# Reading a minibinder's interface with an MPN domain, swap by swap

The target is an MPN domain-containing protein from Rhabditida; the chain used here may be only one domain of it.

Target sequence: MASNLTVKVHPVVYMTIVDSYLRRQRPTKAGQPANDKALGTLMGFYEKDAVQVTNCFAIPFSELRDDLELDDSFNQQMIQMLKRAAPTEQPVGWFYTSSDLSSNCLIYHDYYNRVINEVYLLSIFL

Starting binder, a 66-residue minibinder: SELEEAAEEVAEEVAEAFREIFGLDDDLEVEPSARETSDGSRIIEVDLTANGKPYQVQIVQPKPKN

Co-folded model of the target and the binder:
């Protein structure tokens, strides 16, 4: 029974996620409540004993209490474009940022389980 | 342990990334921890403070599949 893969997250991934989060802390133009969360796809590749997380991108989404509405077409388009640039890369997981540890991650996990064969989660809580 | 070593490696990566993000000259103190959930997933957590604000990086590694 294989019990673990080593998870290797490249620095650019952390940078992208934190930058996405910080960018969302600013008020929107019309004074609308800003969505202070970032959600996105992790890209990388699997090795025998590891998963390498090499890139990521944020996805437009809105969150209701029990529902997630995300731009799946954007997600699929980005995945295909990134795979053209780096053919060895594939979706390996997802990321989520929140100012609140009580966030309901199960809805996001359910979506990504349908899209990605194995799912790794990187969360940054503030 | 193997899990504890993994958490320390992640902590070093997080510290390096956050120093660069925030342009910090000093070493950034980070607190790694790791645990295994009842469903067999592994959770690696790294707590830190940067520019007076707390962050927690959490990596959830799902249970391996056969």
């Amino acid at each position: 029974m294989a019990s673990n893969l080593t998870v290797k997250v490249h620095p650019v991934v952390y940078m992208t996620i934190v930058d996405s989060y910080l960018r969302r802390q600013r008020p929107t133009k019309a004074g609308q409540p800003a969505n202070d969360k970032a959600l996105g796809t992790l890209m990388g590749f699997y090795e025998k004993d590891a998963v390498q997380v090499t890139n990521c991108f944020a996805i437009p989404f809105s969150e209701l209490r029990d529902d997630l509405e995300l731009d799946d077409s954007f997600n699929q388009q980005m995945i295909q474009m990134l795979k053209r640039a780096a053919p060895t890369e594939q979706p390996v997981g997802w990321f989520y940022t929140s100012s609140d540890l009580s966030s309901n991650c199960l809805i996001y996990h359910d979506y990504y389980n349908r899209v990605i064969n194995e799912v790794y989660l990187l969360s940054i809580f503030l | 342990s193997e899990l504890e070593e993994a958490a320390e490696e992640v902590a070093e990566e997080v510290a390096e990334a956050f120093r660069e993000i925030f342009g910090l000259d000093d070493d950034l103190e980070v607190e790694p921890s790791a645990r295994e959930t009842s469903d067999g997933s592994r959770i690696i957590e790294v707590d830190l403070t940067a520019n007076g604000k707390p962050y927690q990086v959490q990596i959830v590694q799902p249970k391996p599949k056969n």

Every structure here is computed, and so is every binding effect: nothing has been measured.

## Strand 3 and helix 1

Problem: I59 sits on the binder's strand 3, with its side chain against the target's L122. Does binding survive I59A intact?

Solution: No, it is predicted to weaken greatly. The model no longer settles on a trustworthy pose, so there are no new contacts to read. Alanine is probably too small to fill the space isoleucine occupied. The starting design remains the current lead.

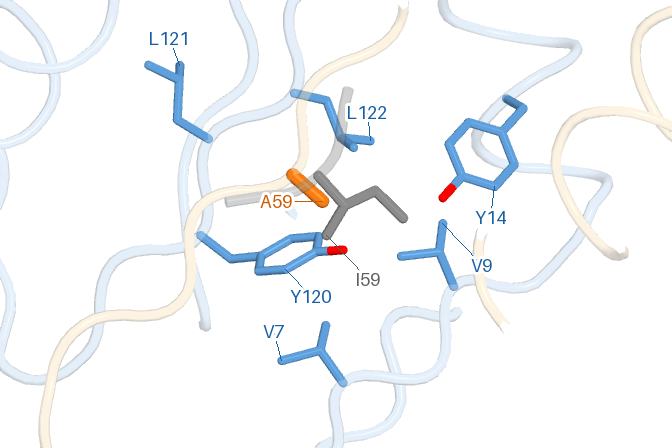
Close-up of I59A, with the target's V7, V9, Y14, Y120, L121 and L122; old side chain gray, new one orange, target residues blue. In every panel, a dashed line is a polar contact in that particular model; the text goes by what most predictions agree on, which may be fewer bonds.

Problem: Two helix 1 swaps come together. E13 lies near the target's K8, V9 and Y14 with only light contact, while I21 packs against M15 and V18. What would you expect if E13F+I21F were applied to the binder and then tested against the target?

Solution: Expect much weaker binding, according to the prediction. Again the modelled pose is unreliable. Replacing an acid near the target's lysine could be part of the cost, but the variant can't separate that from the larger ring at 21. The lead is unchanged.

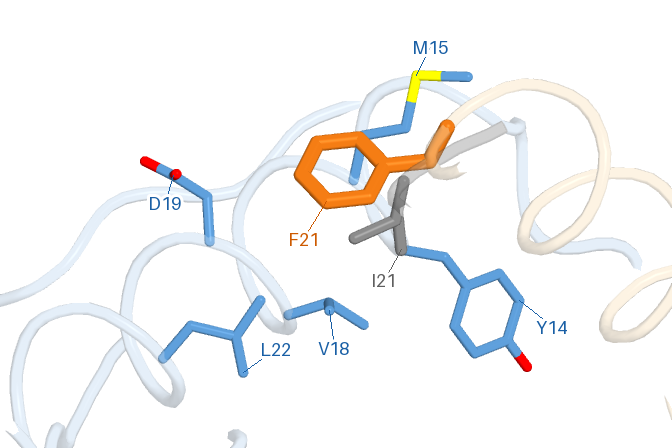
Close-up of I21F, with the target's Y14, M15, V18, D19 and L22.

Problem: Y55, on strand 3, rests its ring against the target's L126, near the end of the target chain. Would you expect Y55A to help this binder engage the target?

Solution: Yes, it should help: predicted binding is plainly better. A55 still reaches L126, and the binder's V57 now packs against the target's I124. Perhaps the smaller side chain lets its neighbors sit closer, though the contacts don't prove it. Y55A is carried forward in the new current lead.

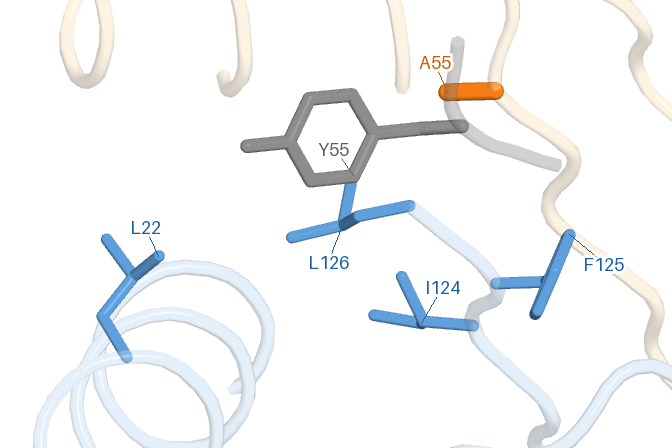
Close-up of Y55A, with the target's L22, I124, F125 and L126.

## Strand 2 beside the helix

Problem: In the current lead, E13 packs on the target's K8 and its side chain hydrogen-bonds to the backbone of V9. R42, on strand 2, packs on N4. Categorise E13A+R42L: affinity-enhancing, affinity-reducing, or affinity-neutral.

Solution: Affinity-reducing, by a large predicted margin. A13 only grazes V9 and Y14. L42 moves to the target's L5, joined there by the binder's I44, but P62 loses E118 and Y120, and K65 loses a hydrogen bond to the backbone of N117. Giving up a negative charge beside K8 is a likely cost, though R42L may share the blame. The lead stays as it was.

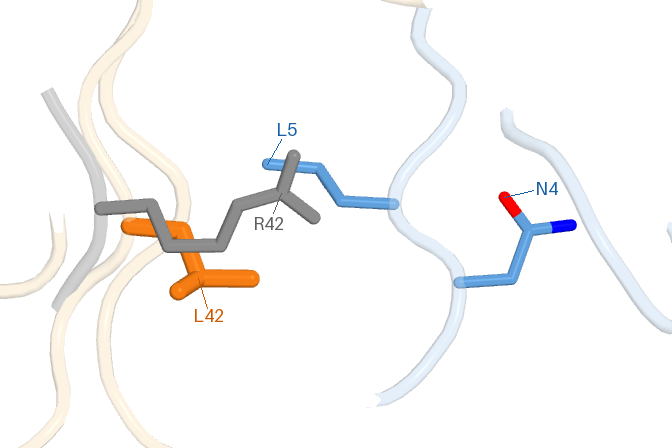
Close-up of R42L, with the target's N4 and L5.

## Strand 3 and the tail

Problem: Q58 pairs with the target's S123, backbone to backbone, in the middle of strand 3. Does binding survive Q58Y intact?

Solution: No, it is predicted to weaken greatly. The backbone pairing with S123 persists, while the binder's A55 loses its contact with L126. That seems too little to explain so large a drop; a bulky, rigid ring may simply fit badly here. The swap is dropped.

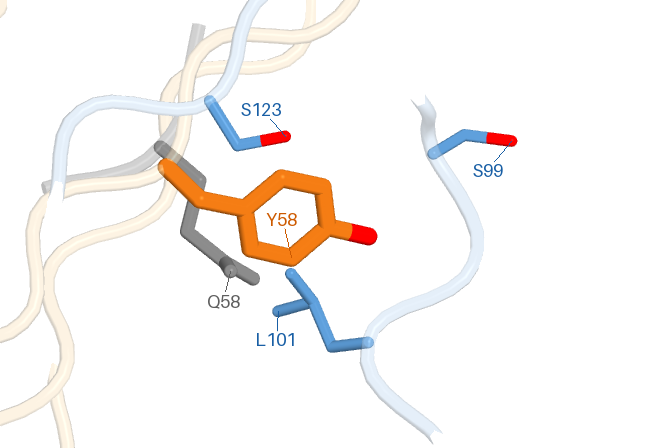
Close-up of Q58Y, with the target's S99, L101 and S123.

Problem: P64, in the binder's tail, makes slight contact with the target's S3 and E118. What would you expect if P64V were applied to the binder and then tested against the target?

Solution: Expect weaker binding, a plain predicted loss. V64 packs more fully on E118, yet the neighboring K65 loses its side-chain hydrogen bond to the backbone of N117. Whether that accounts for the result is unclear from the contacts. P64 stays in the lead.

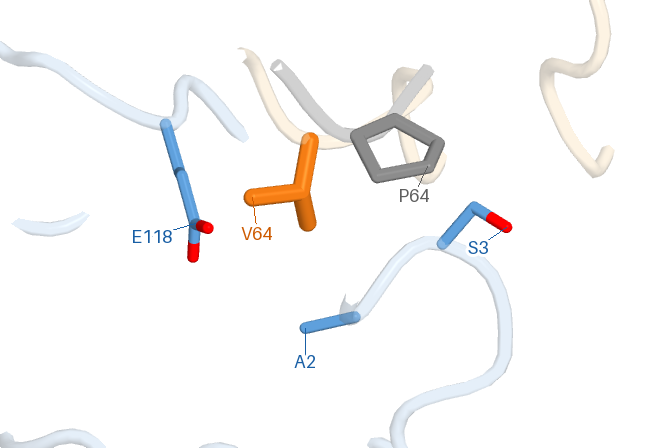
Close-up of P64V, with the target's A2, S3 and E118.

Problem: V57, on strand 3, packs on the target's I124, a contact that appeared with Y55A. Would you expect V57T to help this binder engage the target?

Solution: No, it should hinder engagement, and severely by prediction. The model finds no dependable pose. Threonine is close to valine in size, so the likelier trouble is its polar hydroxyl beside a greasy isoleucine. The lead keeps V57.

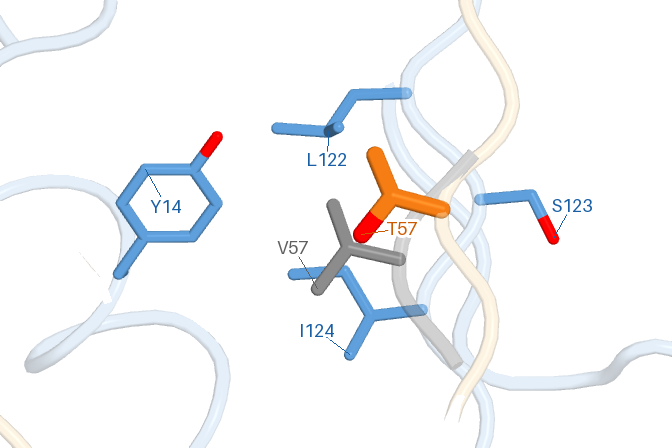
Close-up of V57T, with the target's Y14, L122, S123 and I124.

## Helix 1 and the strands together

Problem: E20, on helix 1, packs on the target's M15. Q58 is back under test, again starting from its backbone pairing with S123. Categorise E20M+Q58R: affinity-enhancing, affinity-reducing, or affinity-neutral.

Solution: Affinity-enhancing, a plain predicted gain. M20 still packs on M15, and R58 keeps the pairing with S123 while adding contact with L101. K65 trades its hydrogen bond at N117 for packing on E118. Methionine is a more natural partner for M15 than a charged acid, and arginine is long enough to reach L101, but the two swaps are not separated. Both are carried forward, so the current lead now holds Y55A+E20M+Q58R.

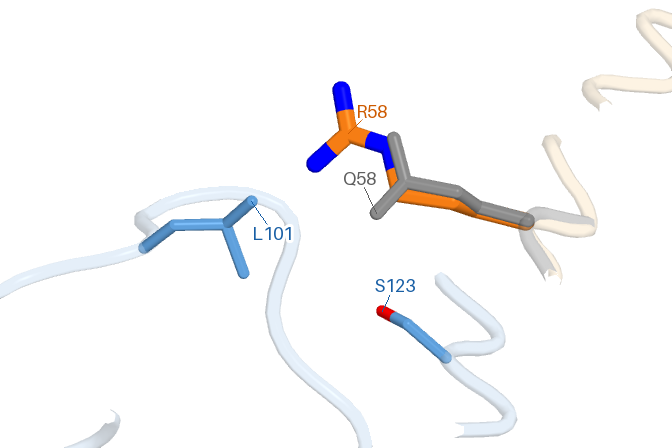
Close-up of Q58R, with the target's L101 and S123.

Problem: In this lead, R42 packs on the target's N4 and hydrogen-bonds to it, while I59 packs on V7 and L122. Does binding survive R42H+I59L intact?

Solution: No, it is predicted to weaken plainly. H42 holds no steady contact with the target, L59 keeps V7 but loses L122, and the binder's Q61 loses a hydrogen bond to Y120. Histidine is shorter than arginine and may not reach N4; the share owed to I59L is unknown. Neither swap is kept.

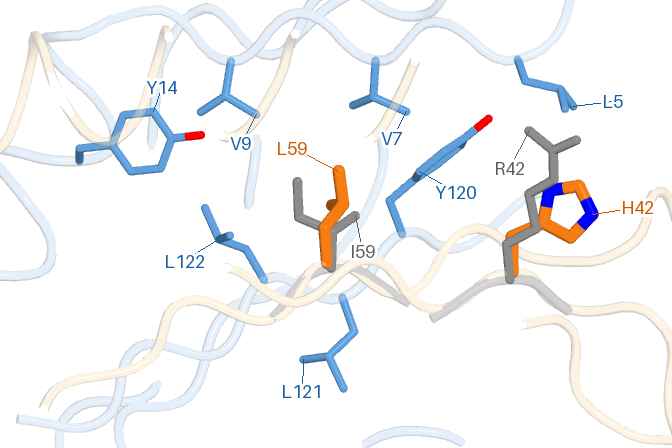
Close-up of I59L and R42H, with the target's L5, V7, V9, Y14, Y120, L121 and L122.

Problem: V10, on helix 1, lightly touches the target's V7 and Y14. K65, in the tail, packs on E118. What would you expect if V10Y+K65Y were applied to the binder and then tested against the target?

Solution: Expect much weaker binding, the model suggests. Y10 does gain a hydrogen bond to Y14, and the binder's F22 now packs on V18. But Y65 only brushes E118, and Q61 loses its hydrogen bond to Y120. Removing a positive charge beside the acidic E118 may hurt, though V10Y could be to blame instead. The lead stands.

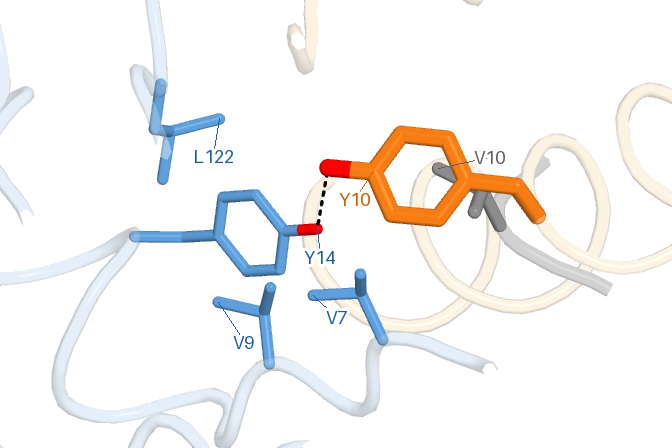
Close-up of V10Y, with the target's V7, V9, Y14 and L122.

## Helix 1 and the turn after strand 3

Problem: E13 now packs on the target's K8, with side-chain hydrogen bonds to Y14 and the backbone of V9. P62, just past strand 3, packs on E118, V119 and Y120. Would you expect E13M+P62V to help this binder engage the target?

Solution: No, it should hinder engagement, with a large predicted loss. M13 merely skims V9 and Y14. V62 packs on H109 and gains backbone pairing with V119, but P64 lets go of S3 and K65 of E118. Methionine can't replace glutamate's charge near K8, a probable part of the cost. Both positions revert.

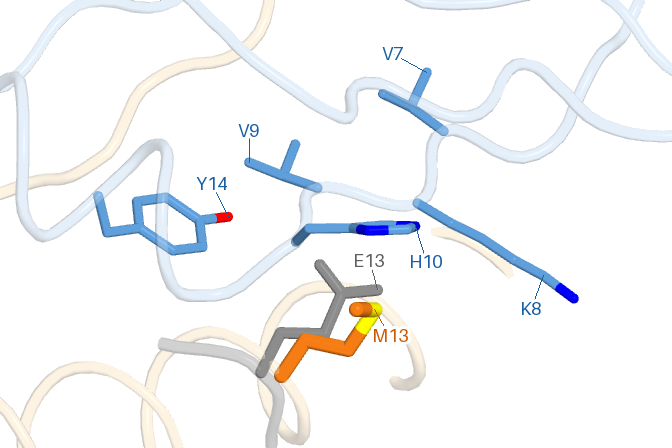
Close-up of E13M, with the target's V7, K8, V9, H10 and Y14.

Problem: P54, on strand 3, lightly touches the target's F125 and L126; P62 makes the same contacts as before. Categorise P54A+P62L: affinity-enhancing, affinity-reducing, or affinity-neutral.

Solution: Affinity-reducing, again by a large predicted margin. A54 touches what P54 did. L62 packs on H109 and V119 and pairs with V119 through the backbone, and F22 reaches V18. Against that, E13 and Q61 lose side-chain hydrogen bonds to the backbones of V9 and L5, and P64 loses S3. Those lost polar contacts may outweigh the gains, but neither swap can be singled out. The lead is unchanged.

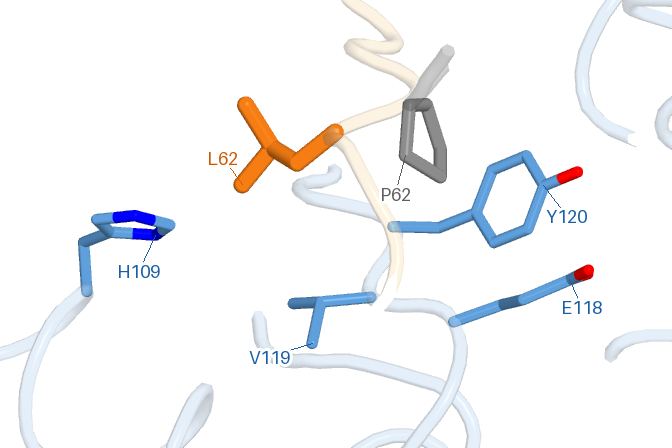
Close-up of P62L, with the target's H109, E118, V119 and Y120.

## The strands and the helix's acid

Problem: V60, on strand 3, pairs with the target's L121 through the backbone and packs on its side chain. Does binding survive V60T intact?

Solution: No, it is predicted to weaken plainly. T60 keeps the pairing but loses the packing, and the neighboring I59 loses L122. A polar group facing leucine is the likely problem. V60 stays.

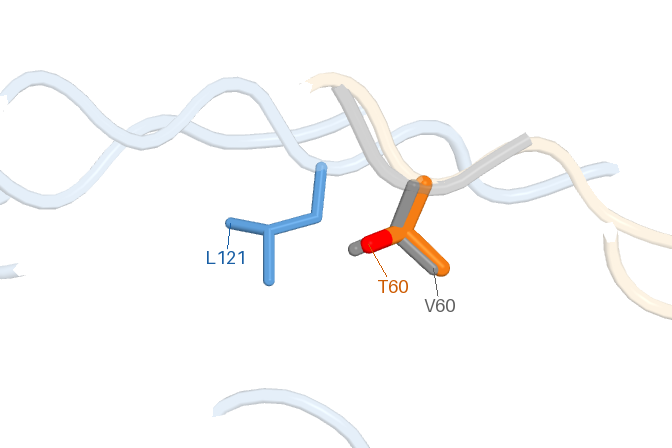
Close-up of V60T, with the target's L121.

Problem: E13 still holds K8, Y14 and the backbone of V9, and R42 still packs on and hydrogen-bonds to N4. What would you expect if E13R+R42L were applied to the binder and then tested against the target?

Solution: Expect weaker binding, a plain predicted loss. R13 barely meets Y14, and L42 shifts to L5. Elsewhere, Q61 loses its bond to the backbone of L5, P64 loses S3 and K65 loses E118. Arginine's positive charge probably repels K8, although R42L muddies the reading. Neither swap enters the lead.

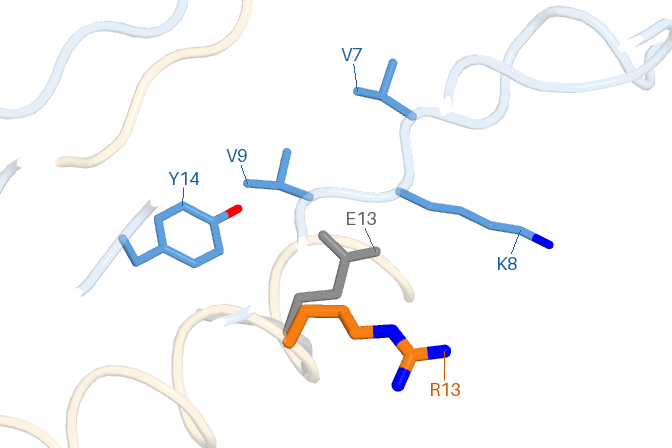
Close-up of E13R, with the target's V7, K8, V9 and Y14.

Problem: V60 comes up once more, with the same pairing and packing at L121. Would you expect V60N to help this binder engage the target?

Solution: No, it should hinder engagement, and the predicted loss is large. N60 retains both the pairing and some packing on L121, while K65 loses E118. Asparagine's polar amide is likely a poor match for leucine, even where contact persists. The lead keeps V60.

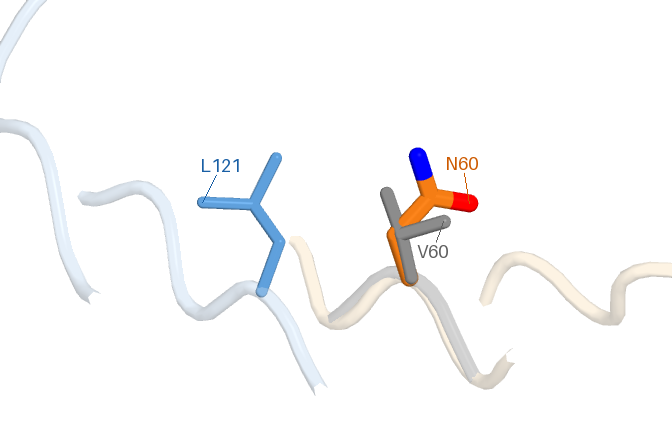
Close-up of V60N, with the target's L121.

## The end of strand 3 and the turn

Problem: Q61 packs on the target's N4 and Y120, with side-chain hydrogen bonds to Y120 and the backbone of L5. P62 packs on E118, V119 and Y120. Categorise Q61R+P62F: affinity-enhancing, affinity-reducing, or affinity-neutral.

Solution: Affinity-enhancing, a plain predicted gain. R61 packs on L5, E118 and Y120; F62 packs on H109, V119 and L121 and pairs with V119 through the backbone. R42 now hydrogen-bonds to the backbone of S3, and K65 to that of N113, while P64 moves from S3 to E118. Arginine's charge suits E118 and phenylalanine's ring suits this nonpolar patch, but the credit is shared. Both swaps join the current lead.

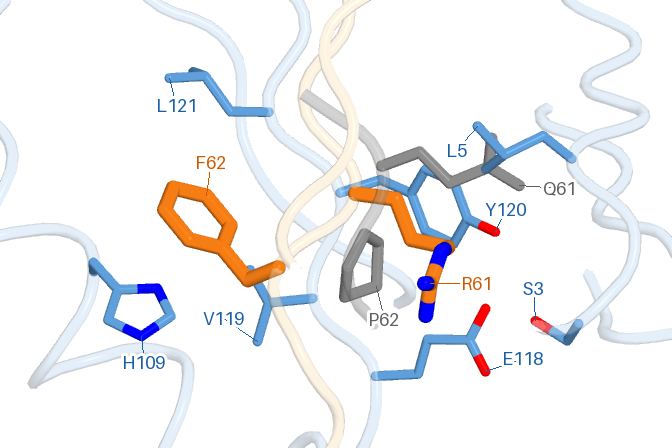
Close-up of Q61R and P62F, with the target's S3, L5, H109, E118, V119, Y120 and L121.

Problem: A6, early in helix 1, lightly touches the target's L5. F62 has the contacts it just gained. Does binding survive A6F+F62H intact?

Solution: No, it is predicted to weaken greatly. F6 packs on the target's T6 and V7. H62 shifts its backbone pairing from V119 to L121, packs on H109, L121 and L122, and hydrogen-bonds to S123. R58, R61 and K65 also pick up contacts, but E13 loses K8, F18 loses L126 and I59 loses V7. Histidine is more polar than phenylalanine and may suit this patch less well; A6F's part is unresolved. The lead stands.

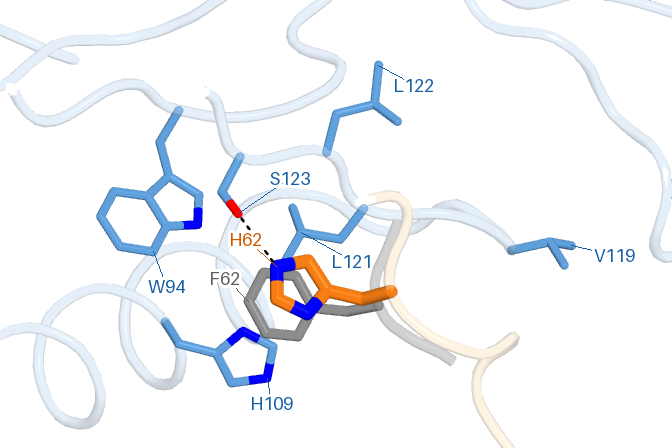
Close-up of F62H, with the target's W94, H109, V119, L121, L122 and S123.

## The full interface

The best design overall carries Y55A+E20M+Q58R+Q61R+P62F, and its predicted binding is far stronger than the starting design's.

Final binder: SELEEAAEEVAEEVAEAFRMIFGLDDDLEVEPSARETSDGSRIIEVDLTANGKPAQVRIVRFKPKN

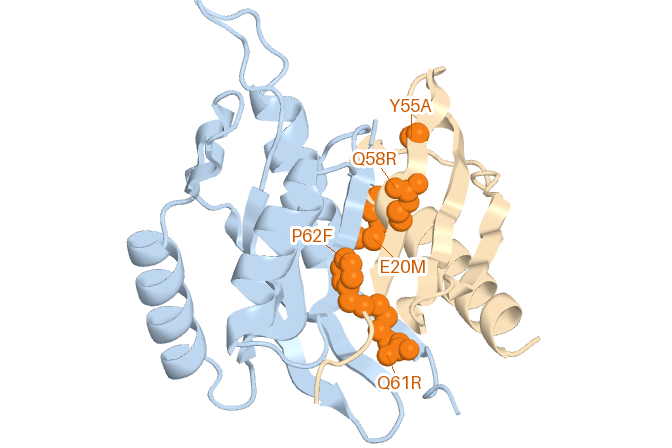
The whole final complex, target pale blue and binder pale orange, with side chains that differ from the start shown as orange spheres.

## What this target wants from a binder

The predictions favor a strand that pairs with the target's edge from V119 to F125, backed by a helix over Y14, M15 and V18.

On that strand, they favor nonpolar, branched side chains at 57, 59 and 60, facing I124, L122 and L121. Threonine at 57 or 60, asparagine at 60 and alanine at 59 all look costly. Leucine at 59 is less certain, having been tried only alongside R42H. Position 55 prefers small alanine to tyrosine. At 58, tyrosine looks harmful, while arginine appears in a successful pair with M20.

On the helix, keep the acid at 13, near K8. Every replacement tried there came with a second swap and a predicted loss, so the advice is consistent but not isolated. Methionine at 20 suits M15, with the same caution about its partner.

Past the strand, arginine at 61 and phenylalanine at 62 work as a pair, near E118 and the H109, V119 and L121 patch. Valine, leucine and histidine at 62 all appeared in weaker variants, each with another swap. Keep proline at 64, and probably lysine at 65 and arginine at 42.

Above all, avoid polar side chains against the leucines and isoleucine of the target's edge, and don't judge a swap by new contacts alone: several variants gained some and were still predicted to bind less well.